The nanobody covered a largely hydrophobic surface on a calponin-homology domain of Dictyostelium discoideum fimbrin, where an exposed loop lay beside a helix, with charged residues at the margins.

Target sequence: PIADADIVNWTNSKLSAAGKKQISGFKDSTISTGIPILDVIEAVRPGSVDPALVATSGSAEDNLLNAKLAVSTARKVGAVVFALPEDIVEVKPKMVLTLFASLWQVEM

Starting binder: QWQLVESGGGLVQAGGSLRLSCTASGFTLSNAELGWYRQTAGNEREWVAFIFLIIGSEYADSVKGRFTISRDNAKNTVYLQMNSLKPEDTAVYYCAAAVVRGGESYVYWGQGTPVTVSS

Structure prediction before any mutation:
């Protein structure tokens, strides 16, 4: 089993390489926007996320739309996703952890 | 045809136990990643427990120590052992299995098995 810290470090390496903000961990409130997940998906598979579809207002409605996009796009690139969009918006740490772990598995 | 069928739900007194089963037909669970979700009336589904290849078994905080997820490959079945049940555990419980085919992942859901815990 891969440790939680290794998954955080991997996630942040993808974000940093793409010039994006890092996360503080799987409880980081910015995860509720769906954007950190979308950024990691794009980093793992360039061209997979259409930036025109990503909402940036921070509203609950837009965050849920981003979370739905993140789940569907992660699956499209081969990541196993148990997390529901609501798990992302509510920042449920273990579900967020599994989503980032599955994206790392796609690179493996 | 690929199906997941849950069973084992029912009515139980608080403090009691139930074992939910989820049997796959049309595909093999042995290498699939597996989870249980539940849904209470008027709320979204919430995850309960999963078996994930690189993380192992994980549980929602509300059930940790009381619920155990397991797999029986010979019967192509995943189980959720639910002990020390509380009225708050009342929900419809759904099994989910995830597979990768052709570079994309797919999740299959069961139809749900209701659990009622009376006080």
């Amino acid at each position: 089993p891969i440790a939680d810290a290794d998954i955080v470090n991997w996630t942040n390496s993808k974000l940093s390489a793409a010039g994006k903000k890092q996360i503080s961990g799987f409880k980081d409130s910015t995860i509720s926007t769906g954007i950190p997940i979308l950024d990691v998906i794009e980093a793992v598979r360039p061209g997979s996320v259409d930036p025109a579809l990503v909402a940036t207002s921070g509203s609950a409605e837009d965050n849920l739309l981003n979370a739905k996009l993140a789940v569907s796009t992660a699956r499209k690139v081969g990541a196993v996703v148990f997390a529901l969009p609501e798990d992302i918006v509510e920042v449920k740490p273990k579900m967020v952890l599994t989503l980032f772990a599955s994206l790392w598995q796609v690179e493996m | 045809q690929w199906q997941l069928v849950e069973s084992g739900g029912g009515l139980v007194q608080a403090g009691g136990s139930l074992r939910l089963s989820c049997t796959a037909s049309g595909f093999t669970l042995s290498n699939a990643e597996l989870g249980w979700y539940r849904q209470t009336a008027g709320n979204e589904r919430e995850w309960v427990a999963f078996i994930f290849l690189i993380i192992g078994s994980e549980y929602a905080d509300s059930v940790k120590g009381r619920f155990t997820i397991s797999r029986d490959n010979a019967k192509n079945t995943v189980y959720l052992q639910m002990n020390s049940l509380k009225p708050e555990d009342t929900a419809v419980y759904y099994c989910a299995a995830a597979v990768v085919r052709g570079g994309e992942s797919y999740v299959y859901w069961g139809q749900g098995t209701p659990v009622t815990v009376s006080s």

All structures and binding effects were computed by a model rather than measured. Numbering is sequential along each chain. Changes were always in the binder, and the contact partners named are the target's.

## Round 1

p.Phe52Leu, p.Val100Ile and p.Val107Tyr came together. In CDR2, Phe52 had rested against target Val80 and Phe82, while both CDR3 valines only grazed the target. Computed binding went down. No reliable pose emerged, leaving the cause unassigned.

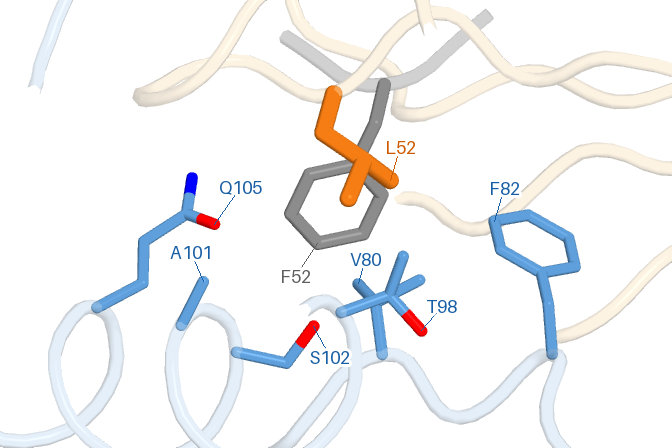
p.Phe52Leu near Val80 and Phe82, with the old side chain gray, the new one orange and target residues blue. Only one of the repeated predictions is pictured each time, with dashes for its possible hydrogen bonds; the discussion ignores those that don't recur across predictions.

## Round 2

p.Glu104Asp shortened a CDR3 side chain that lay against target Lys76. This was predicted to impair binding. The complex could not be modelled confidently, so insufficient reach was only a possible explanation.

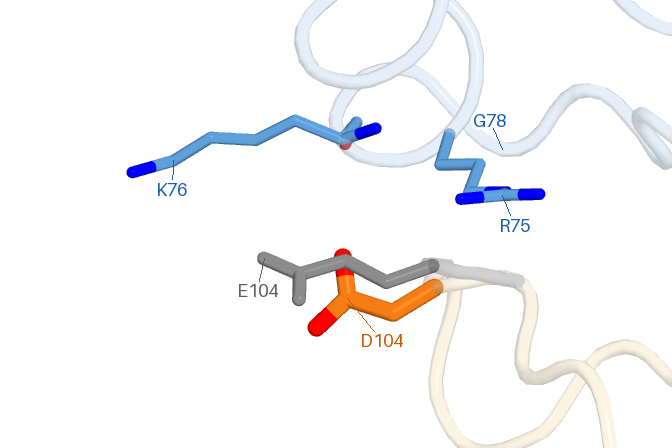
p.Glu104Asp beside target Arg75, Lys76 and Gly78.

## Round 3

p.Phe52Ile, p.Glu104Gly and p.Val107Gln replaced, respectively, the ring on target Val80 and Phe82, the side chain on Lys76, and a valine skimming Arg75 and Val81. Predicted binding held about level, and the baseline stayed. Ile52 met Thr98 and Gln107 hydrogen-bonded to Arg75, perhaps offsetting looser contact at Gly104 and binder Gly103's lost backbone bond to Gly78.

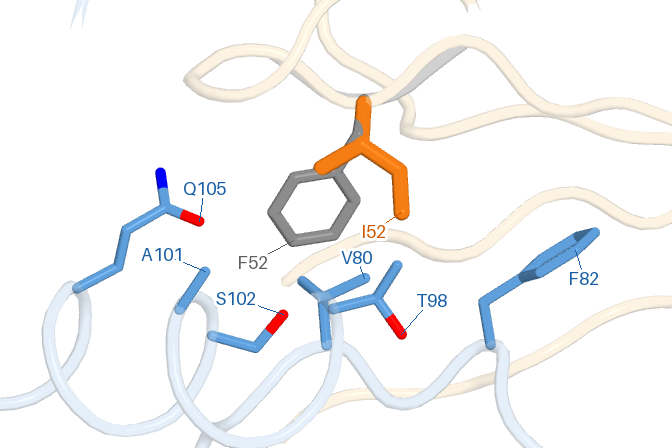
p.Phe52Ile among target Val80, Phe82 and Thr98.

## Round 4

p.Ala98Arg altered a small CDR3 residue touching target Phe82. The variant was far less likely to bind, by the model. It had no dependable pose; a long, charged side chain probably fitted poorly against this hydrophobic loop.

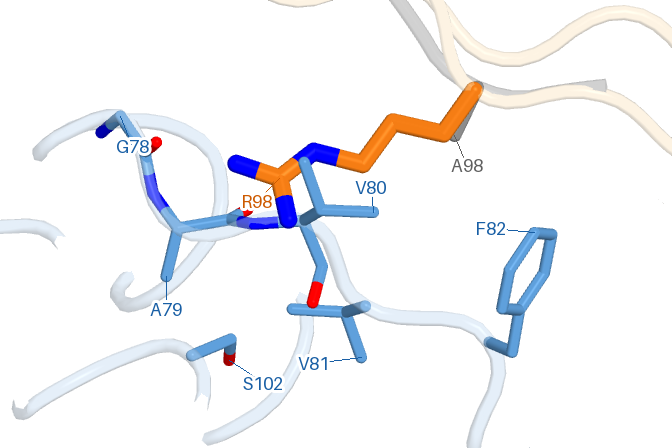
p.Ala98Arg laid onto the earlier pose, near target Val80 and Phe82.

## Round 5

p.Leu34Lys changed a CDR1 residue that scarcely reached target Phe82. Computed binding went up, making this the baseline. Lys34 remained marginal, but binder Tyr37 gained a hydrogen bond to the Leu84 backbone, Glu58 packed against Lys94, and Phe52 left Phe82. Any benefit appeared indirect.

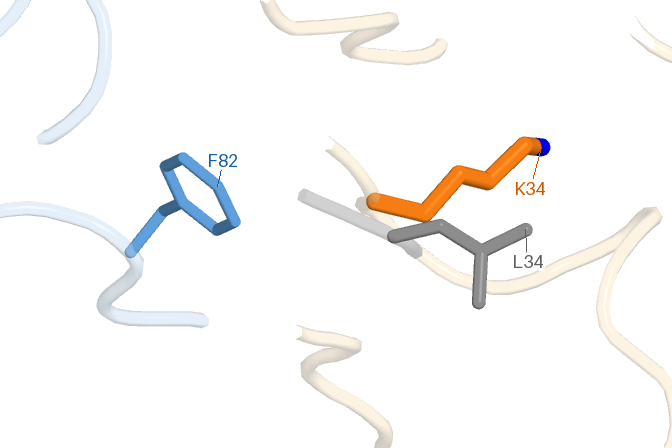
p.Leu34Lys with target Phe82.

## Round 6

p.Gly56Asn, p.Glu58Gly and p.Ser105Ile were combined. In CDR2, Gly56 had brushed target Pro1 and Glu58 had formed a salt bridge with Lys94; in CDR3, Ser105 had hydrogen-bonded to the Arg75 and Ala79 backbones. A much weaker binder was expected. No trustworthy pose resulted, though removing two polar anchors could have contributed.

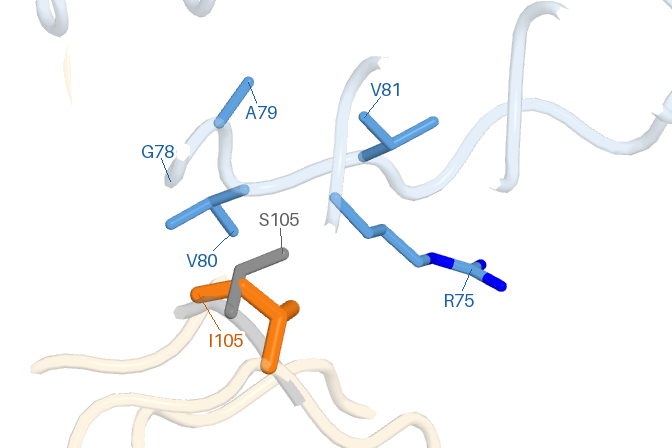
p.Ser105Ile beside target Arg75 and Ala79.

## Round 7

p.Glu33Asp trimmed a CDR1 acid resting on target Val80. The change was predicted to impair binding. Asp33 reached both Val80 and Phe82, and binder Phe52 and Val107 also gained Phe82. Possibly outweighing this, binder Tyr37 lost hydrogen bonds to Leu84 and Asp87, and Phe50 left Met95.

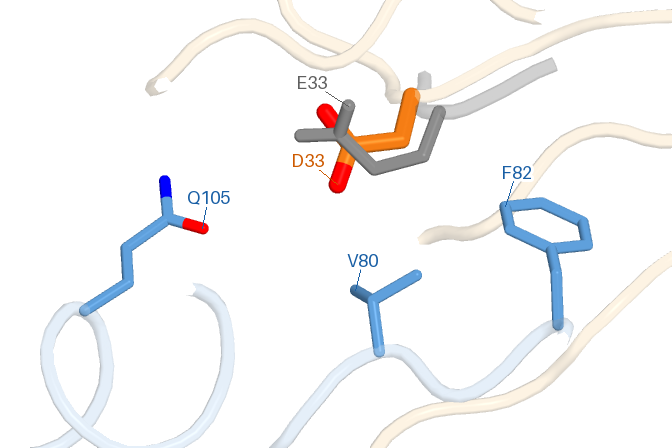
p.Glu33Asp near target Val80 and Phe82.

## Round 8

p.Glu58Ile removed the carboxylate paired with target Lys94. Computed binding fell sharply. The model found no convincing arrangement, suggesting that the salt bridge mattered in this baseline.

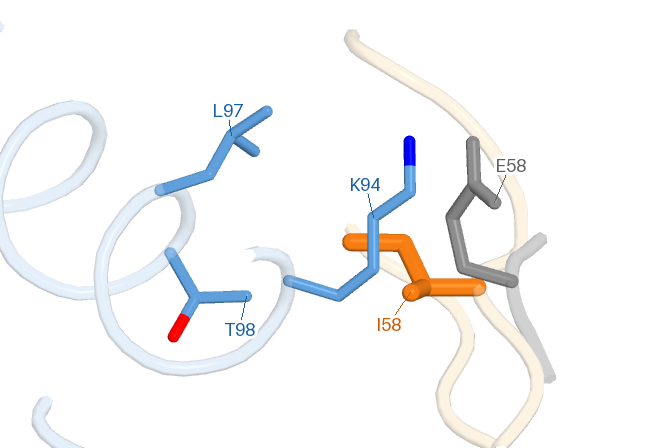
p.Glu58Ile superimposed on the earlier pose, beside target Lys94.

## Round 9

p.Ile55Gly removed a CDR2 side chain nestled against target Leu97, Thr98 and Ala101. By the model, binding became far less likely. The pose was uncertain, but glycine presumably sacrificed hydrophobic packing and loosened the loop.

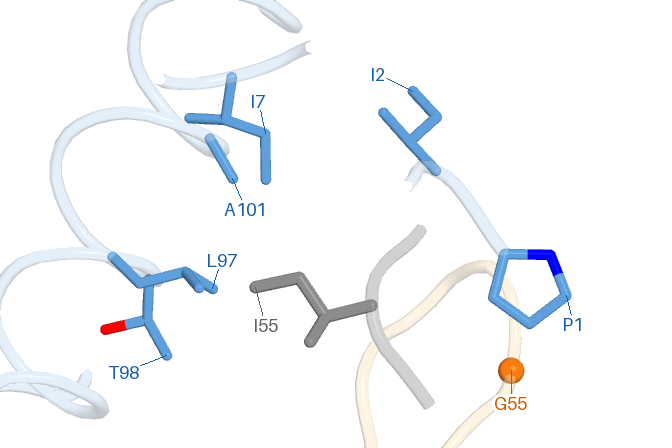
p.Ile55Gly laid onto the earlier pose, facing target Leu97, Thr98 and Ala101.

## Round 10

p.Phe52Leu, now alone, replaced a ring contacting target Thr98 and Ser102. The variant was expected to be a weaker binder. Leu52 kept only Thr98, perhaps covering the helix less fully, and the contacts gained in round 5 disappeared.

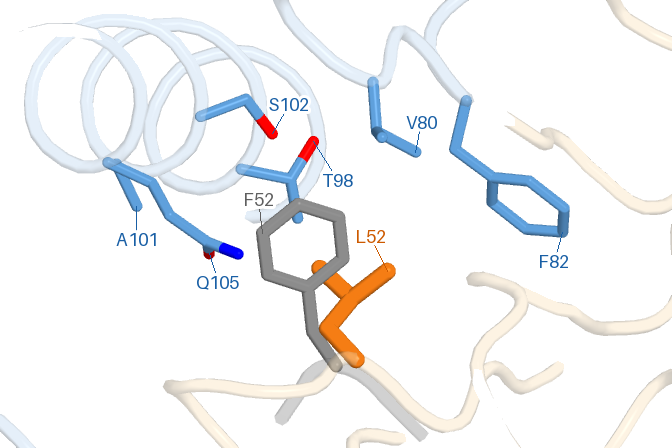
p.Phe52Leu near target Thr98 and Ser102.

## Round 11

p.Phe52His exchanged the same ring on Thr98 and Ser102 for a polar one. Computed binding was essentially unchanged, and the baseline kept phenylalanine. His52 touched Thr98 and Ala101 and hydrogen-bonded to Ser102 and the Thr98 backbone, plausibly compensating for reduced hydrophobicity.

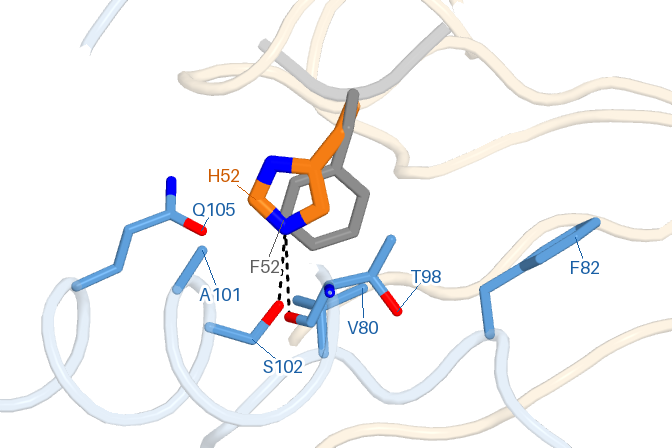
p.Phe52His beside target Thr98, Ala101 and Ser102.

## Round 12

p.Phe52Ser, p.Ile54Glu and p.Glu58Asp all altered CDR2. Phe52 had contacted Thr98 and Ser102, Ile54 had covered Ile2, Ala101 and Gln105, and Glu58 had paired with Lys94. The combination was predicted to impair binding severely. Asp58 preserved the salt bridge, but Ser52 made no lasting contact, and Glu54 kept only Gln105 and the backbone bond to Ile2. Lost hydrophobic packing was a likely cause.

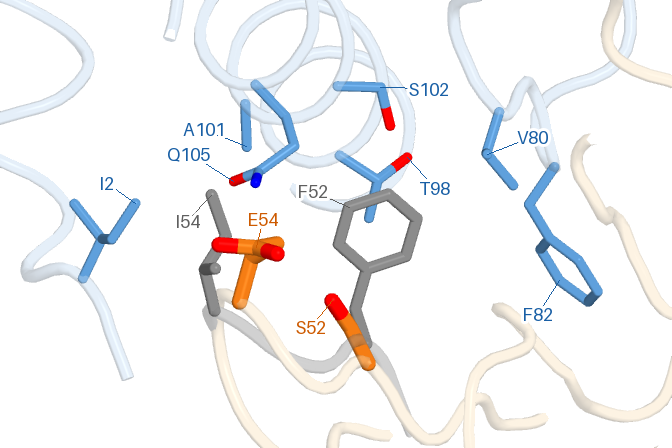
p.Ile54Glu and p.Phe52Ser among target Ile2, Thr98, Ala101 and Gln105.

## Round 13

p.Ile54Val took one carbon from the residue on target Ile2, Ala101 and Gln105. Computed binding declined. Val54 lost Ala101 and the backbone bond to Ile2, suggesting that isoleucine's length helped seat the loop.

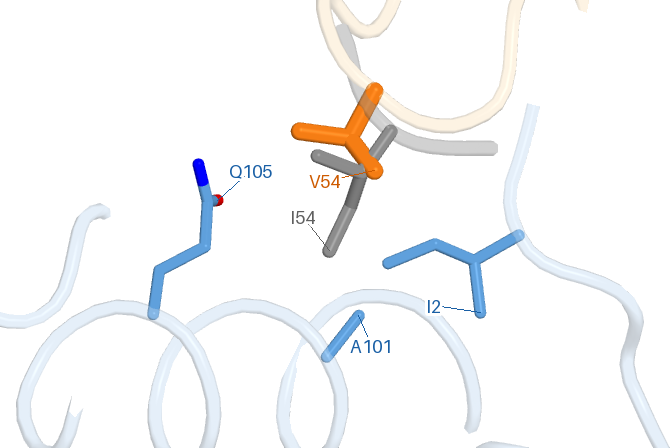
p.Ile54Val with target Ile2, Ala101 and Gln105.

## Round 14

p.Glu104Tyr replaced an acid that now only skirted target Arg75, Lys76 and Gly78. The model made this variant less likely to bind. Tyr104 leaned on Lys76, while binder Tyr37 lost its bond to Leu84; the local contacts did not explain the decline.

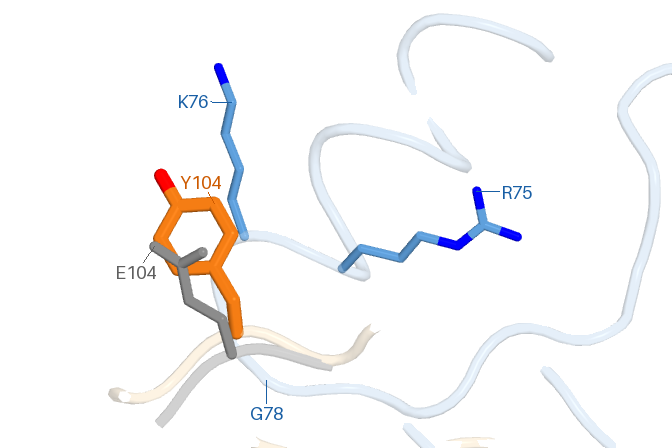
p.Glu104Tyr near target Arg75, Lys76 and Gly78.

## Round 15

p.Phe50Trp enlarged a CDR2 ring surrounded by target Phe82, Lys94, Met95 and Thr98. Predicted binding dropped steeply. No pose was secure, and the indole may have been too bulky for this space.

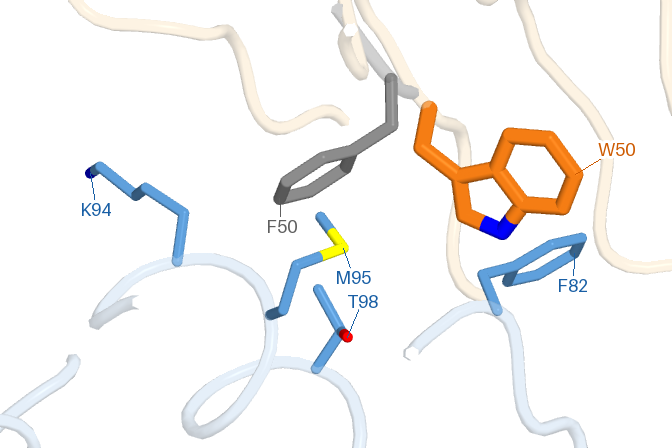
p.Phe50Trp among target Phe82, Lys94, Met95 and Thr98.

## Round 16

p.Glu33Asp, p.Gly56His and p.Glu58Ile changed residues that had, respectively, touched target Val80, grazed Pro1 and paired with Lys94. Together they were predicted to improve binding greatly, and all entered the baseline.

Asp33 contacted Val80 and Phe82, His56 hydrogen-bonded to Asp4, and Ile58 lay against Lys94. That lysine gained a salt bridge from binder Asp61 and a backbone hydrogen bond from binder Tyr59, which may have made Glu58 dispensable. The changes at 33 and 58 had each lowered computed binding alone, but His56 was never tested separately, so the gain belonged to the combination.

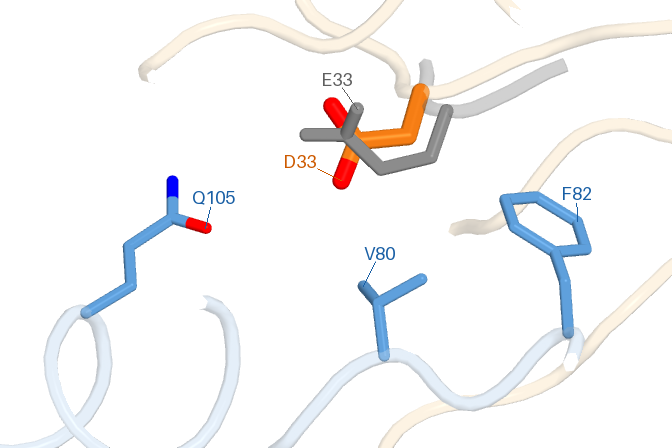
p.Glu33Asp with target Val80, Phe82 and Gln105.

## Round 17

p.Phe50Ser, p.Ile54Val and p.Ile58Trp altered the ring on target Phe82 and Met95, the side chain on Ile2 and Gln105, and the one on Lys94. A far weaker binder was expected. Without a credible pose, lost packing and added bulk could not be told apart as causes.

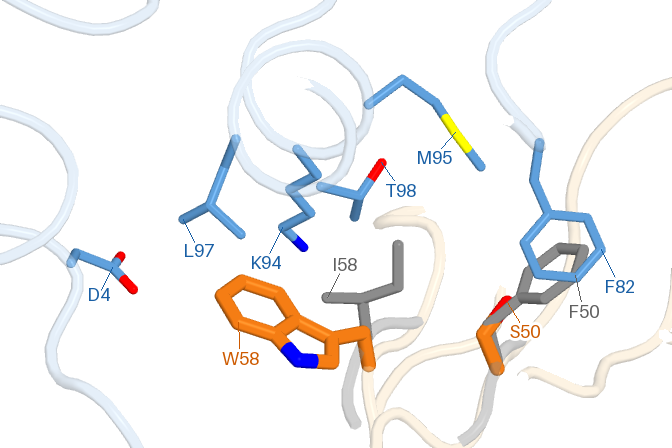
p.Ile58Trp and p.Phe50Ser laid onto the earlier pose, near target Phe82, Lys94 and Met95.

## Round 18

p.Lys34Leu restored leucine where lysine hardly reached target Phe82. Computed binding rose, and the change was kept. Leu34 stayed peripheral, while binder Ile55 gained Ile7 and Val100 gained Gly78. Binder Glu44 no longer sat near the like-charged Glu86, although Tyr37 lost its Phe82 contacts. Since the opposite exchange had helped earlier, the effect probably depended on the surrounding sequence.

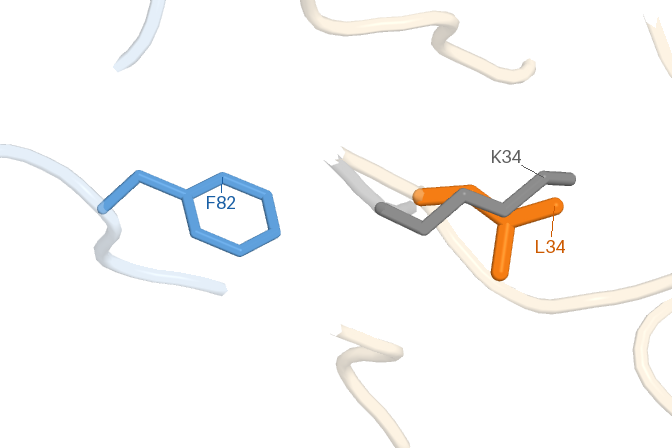
p.Lys34Leu with target Phe82.

## The resulting interface

Round 18 gave the best design, predicted to bind far better than the start and modelled in a confident pose. It carried p.Glu33Asp, p.Gly56His and p.Glu58Ile.

Final binder: QWQLVESGGGLVQAGGSLRLSCTASGFTLSNADLGWYRQTAGNEREWVAFIFLIIHSIYADSVKGRFTISRDNAKNTVYLQMNSLKPEDTAVYYCAAAVVRGGESYVYWGQGTPVTVSS

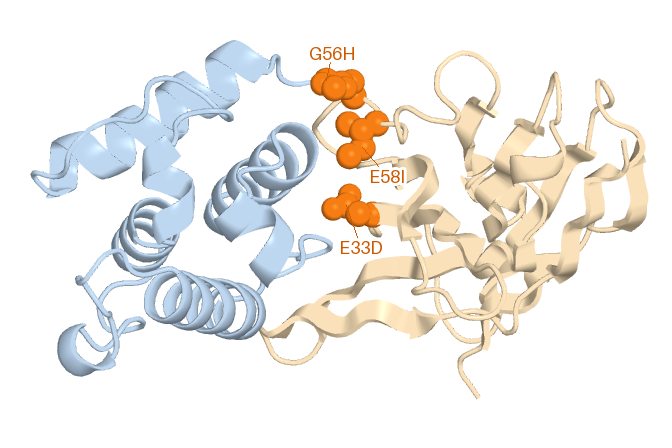
The final complex, with the target pale blue, the binder pale orange and side chains differing from the start as orange spheres.

The predictions favored a hydrophobic, closely fitted CDR2: Phe50 on target Phe82 and Met95, and Ile54 and Ile55 on the patch around Ile2 and Ala101. Position 52 accepted phenylalanine or histidine, and isoleucine within one combination. The target's Val80 and Phe82 suited a small residue at binder position 98, while binder Gly103 and Ser105 hydrogen-bonded to the neighbouring target backbone.

They also favored Asp33, His56 and Ile58 as a set, with an acidic partner for target Lys94, finally supplied by Asp61. They disfavored extra bulk at 50, arginine at 98, leucine at 52, smaller side chains at 54 or 55, aspartate or tyrosine at 104, and either Asp33 or Ile58 introduced alone.